Student: The target is the CPZ-55 prophage protein from Enterobacteriaceae: MFGNYISTSPEKIIMLALRIMQGIAKTLAEHVLDLKHSPLSKQAMKRQTLRLWAEYSLGTINKIIDMKSGPSNQSAEEMEFIRRLILIRRDIHSQLHSVGIDINDGTGD

The starting nanobody, numbered sequentially, is: QVQLVESGGGLVQAGGSLRLSCAASGFTVGKYKMYWYRQAPGKEREWVAAIRAGSDRTEYADSVKGRFTISRDNAKNTVYLQMNSLKPEDTAVYYCYVIKDDIYWGQGTQVTVSA

The two are predicted to dock like this:
């Protein structure tokens, strides 16, 4: 059955976007775990695949943060949304660091 | 600790110029996209300009294009907003803004443009 309601309400769009980004982070964490348990002979390929997926995922998150920091007001709701995206981004970087992958996406600290 | 401190605001006549500075500490300015926002009395805070991390690519709100220039001096860890051909509607408190591990704003600097 197709869910036929995505309300145009900003709150519902924000919640959907967060759910999607959280799902992407969970899938990435699963790939990190798979890499850790893989034979050394397979790790180079899996590492490169993980890097590409991570670059796409972080790029998407950073584009959304950039769009929300553009020509609109910085409402409390928008700032909370951005903060939640920052936490997801931090988790992705932490997961990647655990397997020696560092992505320079301009969020260094 | 991240800090942003704006300066350079003041009173100026229409047609005049001002240069705002945003001195940053606790992070390297060139590693992050940096923004200027402004808030006029009774209005919501609006975006003015941005400069991208790692490059000199800049973006501007339509209302300031051709009049304002954002720039960065990495050696001084400072972002600038050169404001030319100022109009009374540019009157606002101007804020520096960065997103790192959280959202950070400066305290703002007042720009007042008299007719």
């Amino acid at each position: 059955m197709f869910g036929n309601y995505i309300s145009t309400s900003p709150e519902k769009i924000i919640m959907l976007a967060l759910r999607i980004m959280q799902g992407i982070a969970k899938t990435l964490a699963e790939h990190v775990l798979d890499l850790k348990h893989s034979p050394l002979s397979k790790q180079a390929m899996k590492r490169q695949t993980l890097r590409l997926w991570a670059e796409y995922s972080l790029g998407t998150i950073n584009k959304i943060i950039d769009m929300k920091s553009g020509p609109s007001n910085q409402s409390a709701e928008e700032m909370e949304f951005i903060r939640r995206l920052i936490l997801i981004r931090r988790d992705i970087h932490s997961q990647l660091h655990s397997v020696g992958i560092d992505i320079n996406d301009g969020t260094g600290d | 600790q991240v800090q942003l401190v704006e300066s350079g605001g003041g009173l100026v006549q229409a047609g005049g110029s001002l240069r705002l500075s945003c001195a940053a500490s606790g992070f390297t300015v060139g590693k992050y996209k940096m923004y200027w926002y402004r808030q006029a009395p009774g209005k919501e805070r609006e975006w003015v300009a941005a400069i991208r991390a790692g490059s000199d690519r800049t973006e501007y709100a339509d209302s300031v294009k051709g009049r304002f220039t954002i720039s960065r001096d990495n050696a001084k860890n400072t972002v600038y907003l050169q404001m030319n051909s100022l109009k009374p509607e540019d009157t606002a408190v101007y804020y520096c803004y960065v997103i790192k591990d959280d959202i950070y704003w400066g305290q703002g600097t007042q720009v007042t443009v008299s007719a």

Tutor: All structures and binding outcomes here are computed, not measured.

Student: What does p.Asp102Ser do in the binder's CDR3?

Tutor: Asp102 forms a salt bridge with target Arg83. The variant scores below the start, with no reliable pose. Serine lacks the charge, which probably matters beside arginine.

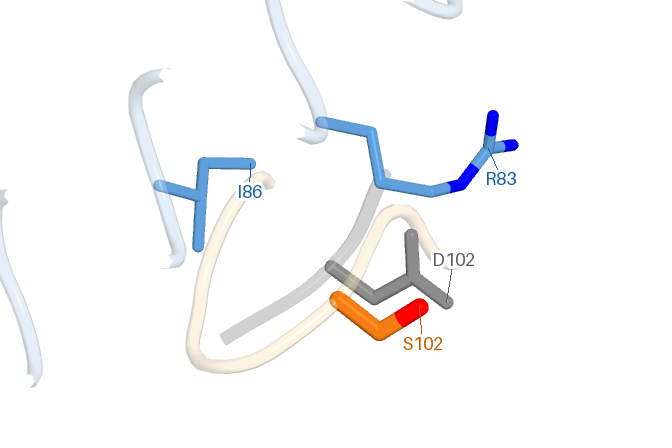
Close-up of p.Asp102Ser near target Arg83 and Ile86, with old side chains gray, new ones orange and target residues blue. Dashes in these pictures mark polar contacts in a single prediction; the discussion ignores those that don't recur across predictions.

Student: And p.Tyr32Phe + p.Lys100Arg?

Tutor: In CDR1, Tyr32 rests against target Thr107 and Gly108, while the Lys100 backbone in CDR3 hydrogen-bonds to target Arg89. Predicted affinity falls. The pose is uncertain, and neither conservative mutation can be singled out.

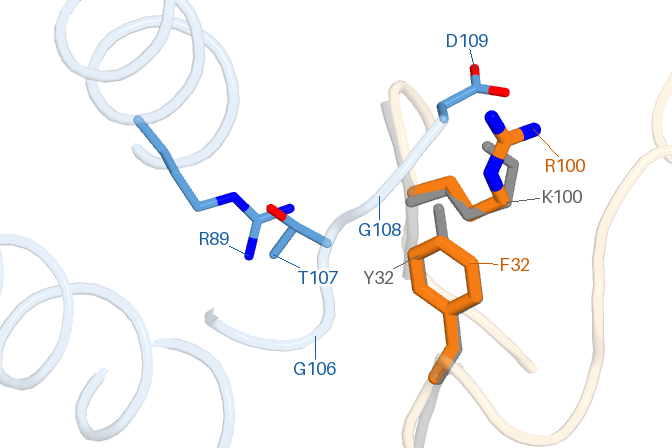
p.Tyr32Phe + p.Lys100Arg, overlaid on the earlier pose, near target Arg89 and Gly106 to Asp109.

Student: What about p.Lys33Val + p.Tyr35Phe + p.Lys100Arg + p.Asp102Ser?

Tutor: Besides the CDR3 contacts just described, Lys33 forms a salt bridge with target Asp66, and Tyr35 hydrogen-bonds to Asp66 and touches target Ser69. This is a poorer predicted binder, without a dependable pose. Losing the salt bridges is a plausible cause.

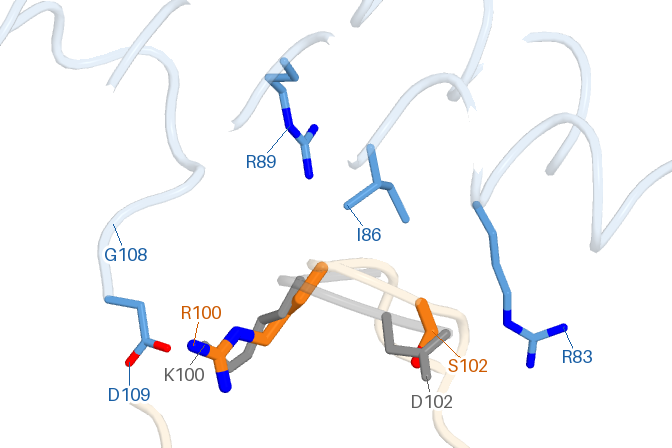
p.Lys100Arg and p.Asp102Ser, overlaid on the earlier pose, near target Arg83, Arg89 and Asp109.

Student: How does p.Tyr35Leu + p.Tyr97Phe fare?

Tutor: Tyr35 bonds to target Asp66, and Tyr97 in CDR3 to target Ser69. The modelled interaction gets much stronger, making this the running best. Leu35 only grazes target Ser69 and Gly70, Phe97 lies against target Met79, and Lys33 gains hydrogen bonds to the Asp66 and Ser69 backbones. Nonpolar side chains may fit this helical surface better, though the mutations share the credit.

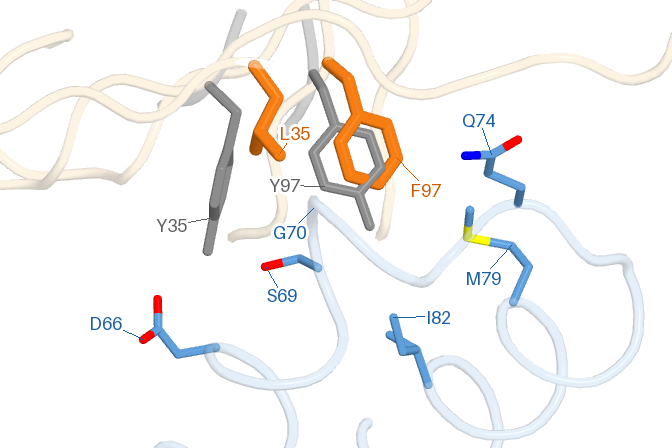
p.Tyr35Leu + p.Tyr97Phe near target Asp66, Ser69, Gly70 and Met79.

Student: What if p.Leu35Lys follows?

Tutor: Leu35 has only that light contact with target Ser69 and Gly70. Predicted affinity falls sharply, and no trustworthy pose emerges. A positive charge may be costly in this spot, so close to the binder's own Lys33.

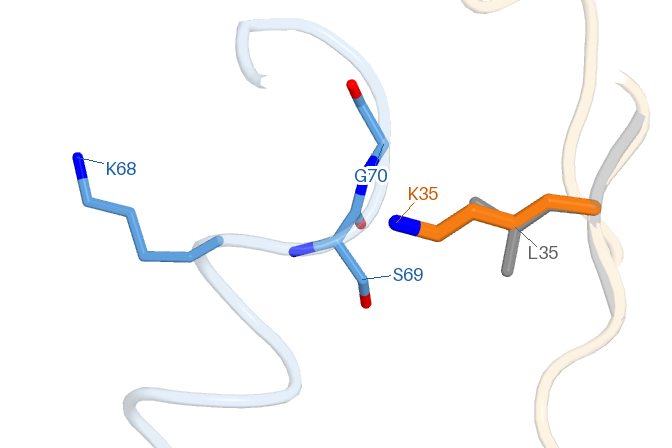
p.Leu35Lys, overlaid on the earlier pose, near target Lys68, Ser69 and Gly70.

Student: And p.Tyr32Ser?

Tutor: Tyr32 now hydrogen-bonds to the target's Gly106 backbone and leans on Asp109. The variant scores above the running best and replaces it. Ser32 makes no lasting contact, but Lys100 picks up target Gly106 and Thr107. Removing the ring perhaps lets CDR3 approach that loop.

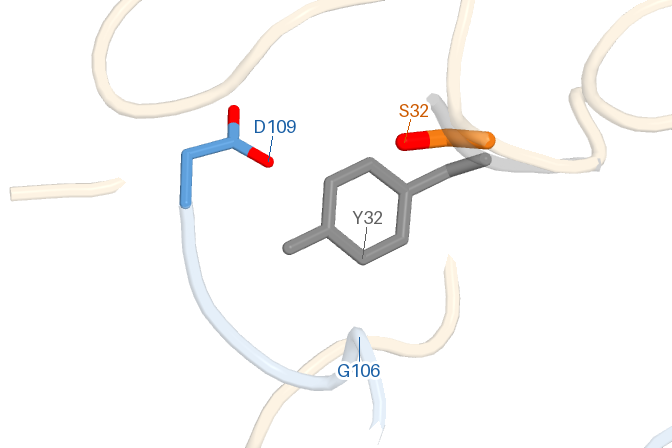
p.Tyr32Ser near target Gly106 and Asp109.

Student: What does p.Ile99Val change?

Tutor: Ile99 in CDR3 sits against target Ile65 and Ile82. Predicted affinity is essentially unchanged, so isoleucine stays. Valine touches both, plus target Ile86, suggesting that either branched side chain suits this hydrophobic patch.

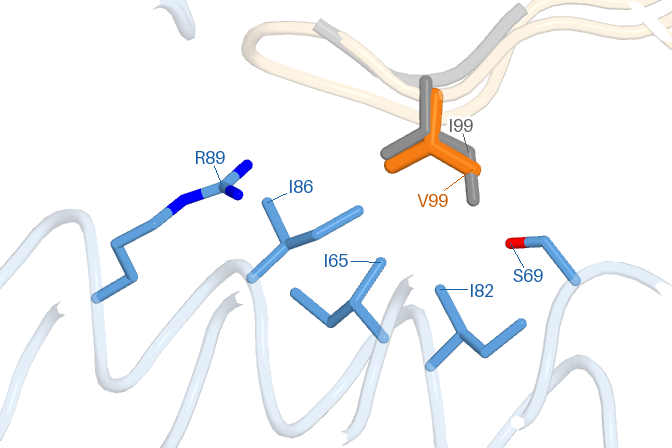
p.Ile99Val near target Ile65, Ile82 and Ile86.

Student: What about p.Arg52Tyr + p.Ile99Val + p.Lys100Tyr + p.Asp101Ser?

Tutor: Arg52 in CDR2 has no stable contact, and Ile99 meets the same patch. Lys100 engages target Arg89, Gly106 and Thr107, and the Asp101 backbone bonds to target Arg90 and Thr107. The modelled interaction gets stronger, giving a new running best. On the target, Tyr52 meets Pro71, Val99 meets Ile65 and Ser69, and Tyr100 covers Thr107 and Gly108. The backbone bonds of positions 100 and 101 to Arg89, Arg90 and Thr107 persist. The added aromatic packing may help, but is not tested separately.

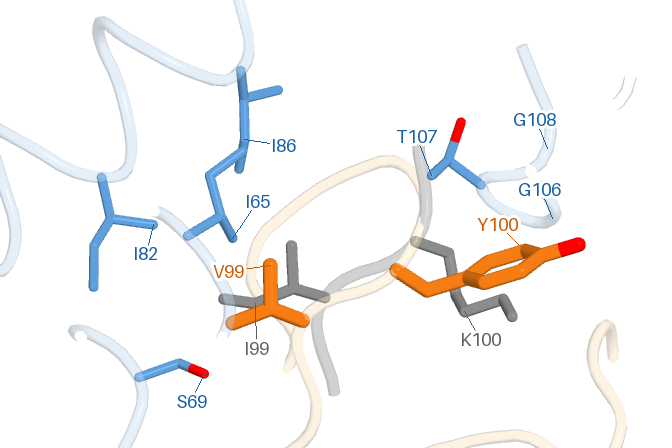
p.Lys100Tyr and p.Ile99Val near target Ile65, Ser69, Thr107 and Gly108.

Student: And p.Phe97Leu + p.Tyr100Phe?

Tutor: Phe97 contacts target Ser69 and Met79, and Tyr100 lies along the target's Thr107 loop. The variant scores far below the running best, with its pose unresolved. The lost ring at 97, the lost hydroxyl at 100, or both could be responsible.

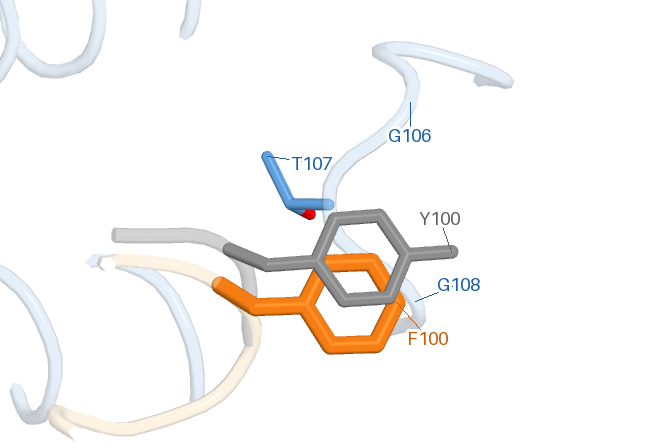
p.Tyr100Phe near target Gly106, Thr107 and Gly108.

Student: How about p.Leu35Ser + p.Phe97Arg + p.Val99Ile + p.Tyr100Leu?

Tutor: In order, these residues touch the target at Gly70, Ser69 and Met79, Ile65 and Ser69, and the Thr107 loop. The result is a far poorer predicted binder that cannot be placed reliably. Polar replacements at 35 and 97 may spoil nonpolar packing, among other possibilities.

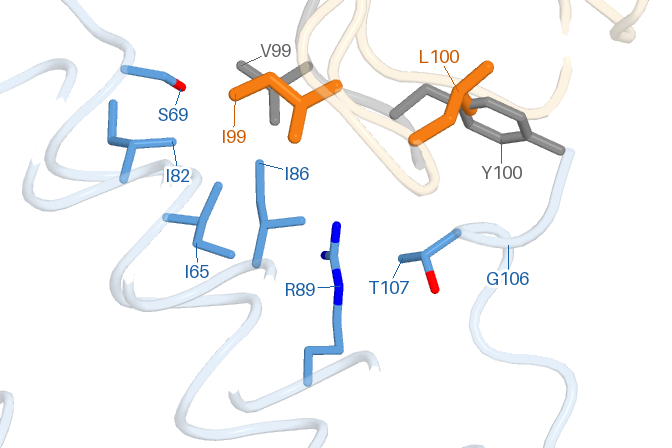
p.Tyr100Leu and p.Val99Ile near target Ile65, Ser69 and Thr107.

Student: What does p.Gly30Ile do?

Tutor: Gly30 in CDR1 has no regular contact with the target. Predicted affinity holds about level, and glycine stays. Ile30 makes no steady contact either, so the position probably lies outside the interface.

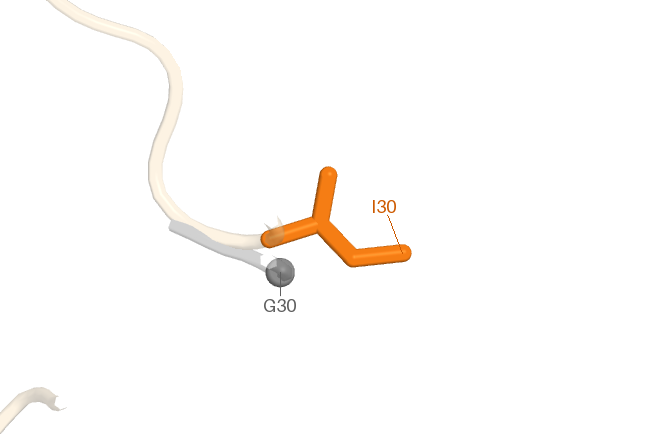
p.Gly30Ile, with no target residue close enough to draw.

Student: And p.Phe97Tyr + p.Tyr100Arg + p.Ser101Asn + p.Ile103Glu?

Tutor: Phe97 meets target Ser69 and Met79, Tyr100 and Ser101 hold the target's Thr107 loop, and Ile103 nestles against target Met79, Ile82 and Arg83. The modelled interaction gets much weaker. Arg100 gains a salt bridge with target Asp109, but Glu103 hardly reaches the target, and Lys33 loses its salt bridge with target Asp66. A charge at 103 may be ill suited to that largely hydrophobic surface.

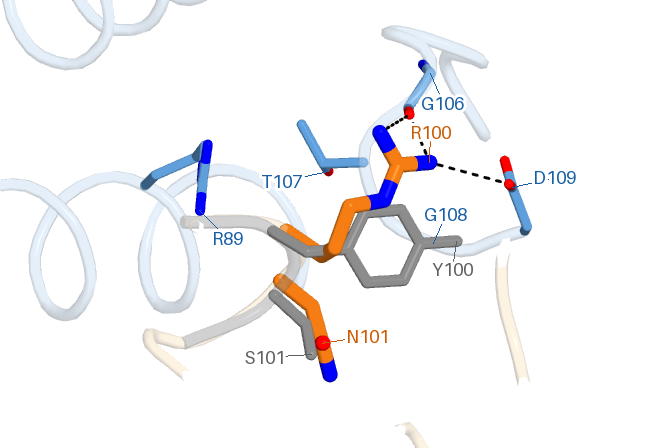
p.Tyr100Arg and p.Ser101Asn near target Arg89, Thr107 and Asp109.

Student: What about p.Asp102Thr?

Tutor: In the running best, Asp102 pairs with target Arg90. The mutation is computed to be strongly unfavorable. Thr102 merely brushes target Ile86 and Arg90, and the salt bridge is gone. Together with the earlier serine, this suggests that the negative charge matters.

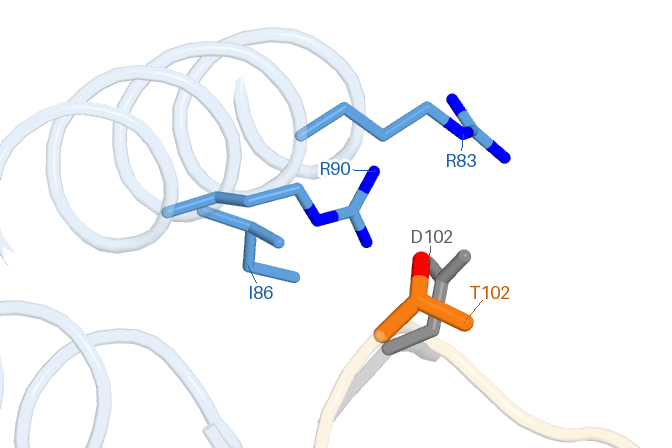
p.Asp102Thr near target Arg83, Ile86 and Arg90.

Student: And p.Phe97Tyr + p.Ser101Arg?

Tutor: Phe97 touches target Ser69 and Met79, while the Ser101 backbone bonds to target Arg90 and Thr107. Predicted affinity falls steeply. Arg101 adds a salt bridge with target Asp109 but loses the backbone bond to Thr107, and Tyr97 no longer contacts Met79. Either loss might outweigh the new ion pair.

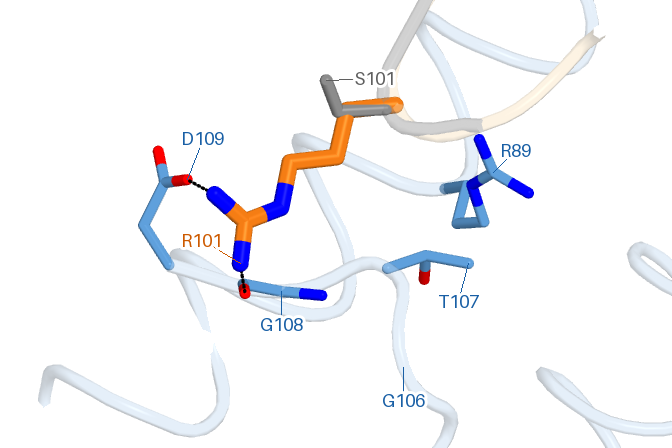
p.Ser101Arg near target Arg89, Thr107, Gly108 and Asp109.

Student: How does p.Lys33Asp + p.Phe97Trp + p.Tyr100Phe + p.Ser101Thr fare?

Tutor: Lys33 pairs with target Asp66 and bonds to the Asp66 and Gly70 backbones, while the others contact target Ser69, Met79 and the Thr107 loop. The variant scores far below the running best and has no convincing pose. Asp33 would be expected to repel Asp66, though the other mutations may contribute.

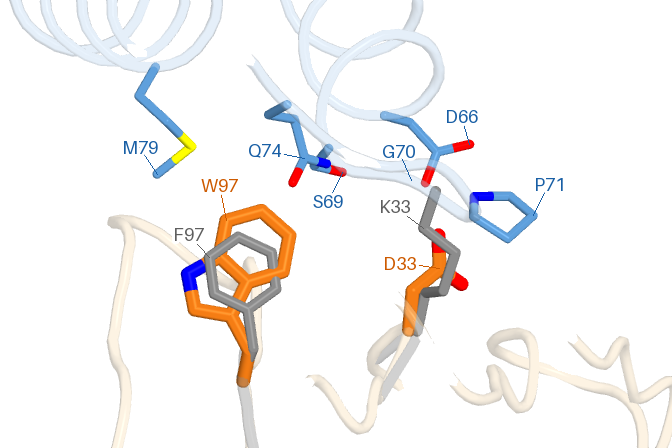
p.Lys33Asp and p.Phe97Trp, overlaid on the earlier pose, near target Asp66, Ser69 and Met79.

Student: What about p.Lys33Thr + p.Val99Ile + p.Tyr100Arg + p.Asp102Arg?

Tutor: Lys33 and Asp102 form salt bridges with target Asp66 and Arg90, and Val99 and Tyr100 rest on the target around Ile65 and Thr107. The combination is computed to be very unfavorable, leaving the pose in doubt. Neither ion pair can form, and Arg102 would probably face like charges.

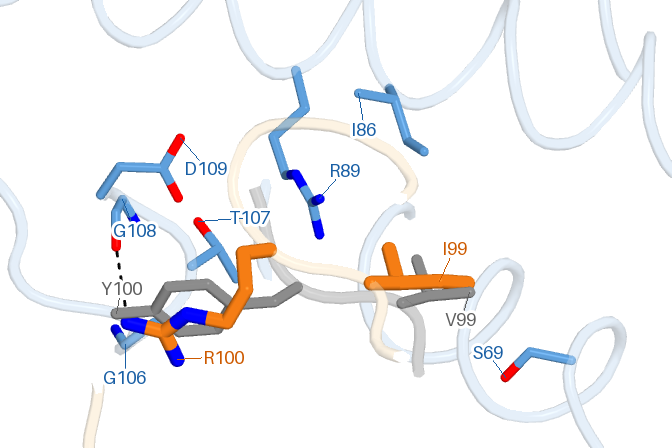
p.Tyr100Arg and p.Val99Ile near target Ser69, Arg89 and Thr107.

Student: And p.Leu35Tyr + p.Phe97Tyr + p.Val99Ile + p.Ser101Asn?

Tutor: The first three contact target Gly70, Met79 and Ile65 respectively, and Ser101 bonds to target Arg90 and Thr107. The modelled interaction gets far weaker, with no credible pose. Restoring the tyrosines reverses an earlier favorable pair of mutations, which may explain it.

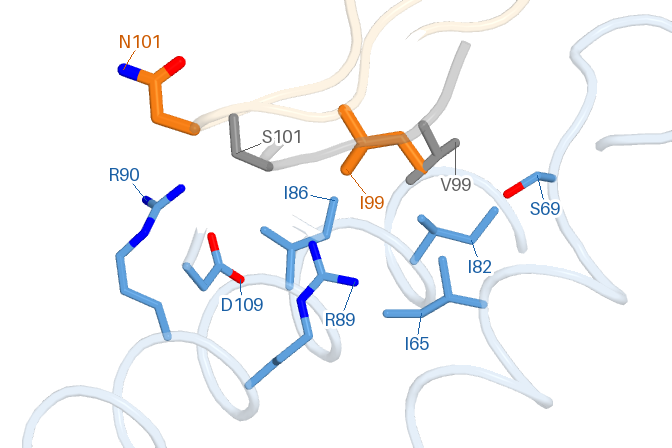
p.Val99Ile and p.Ser101Asn near target Ile65, Ser69 and Arg90.

Student: Which design comes out best overall?

Tutor: The one carrying p.Tyr32Ser + p.Tyr35Leu + p.Arg52Tyr + p.Tyr97Phe + p.Ile99Val + p.Lys100Tyr + p.Asp101Ser. It is a far better predicted binder than the start, with a confidently modelled interface: QVQLVESGGGLVQAGGSLRLSCAASGFTVGKSKMLWYRQAPGKEREWVAAIYAGSDRTEYADSVKGRFTISRDNAKNTVYLQMNSLKPEDTAVYYCFVVYSDIYWGQGTQVTVSA

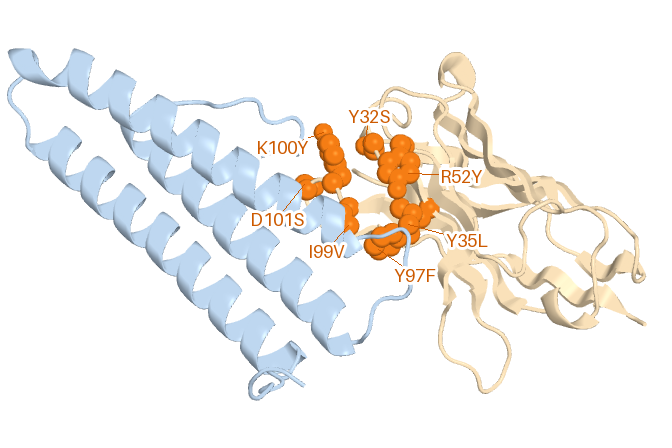
The final complex, target pale blue and binder pale orange, with side chains that differ from the start as orange spheres.

Student: So what does this target want from a binder?

Tutor: The predictions favor an acid at binder position 102, facing target Arg90 or Arg83, and, on less direct evidence, lysine at 33 for target Asp66. They favor nonpolar Leu35, Phe97, Ile103 and valine or isoleucine at 99, covering the target around Ile65, Ser69, Gly70, Met79 and Ile82. Serine is preferred to tyrosine at 32. Tyr52 against target Pro71, and Tyr100 and Ser101 along the target's Thr107 loop, are supported only as a group.

They argue against removing the charge at 102 or putting lysine at 35. Variants that restore Tyr97, replace Lys33 or put a charge at 103 also score lower, though always alongside other mutations. New salt bridges to target Asp109 do not rescue the variants that form them.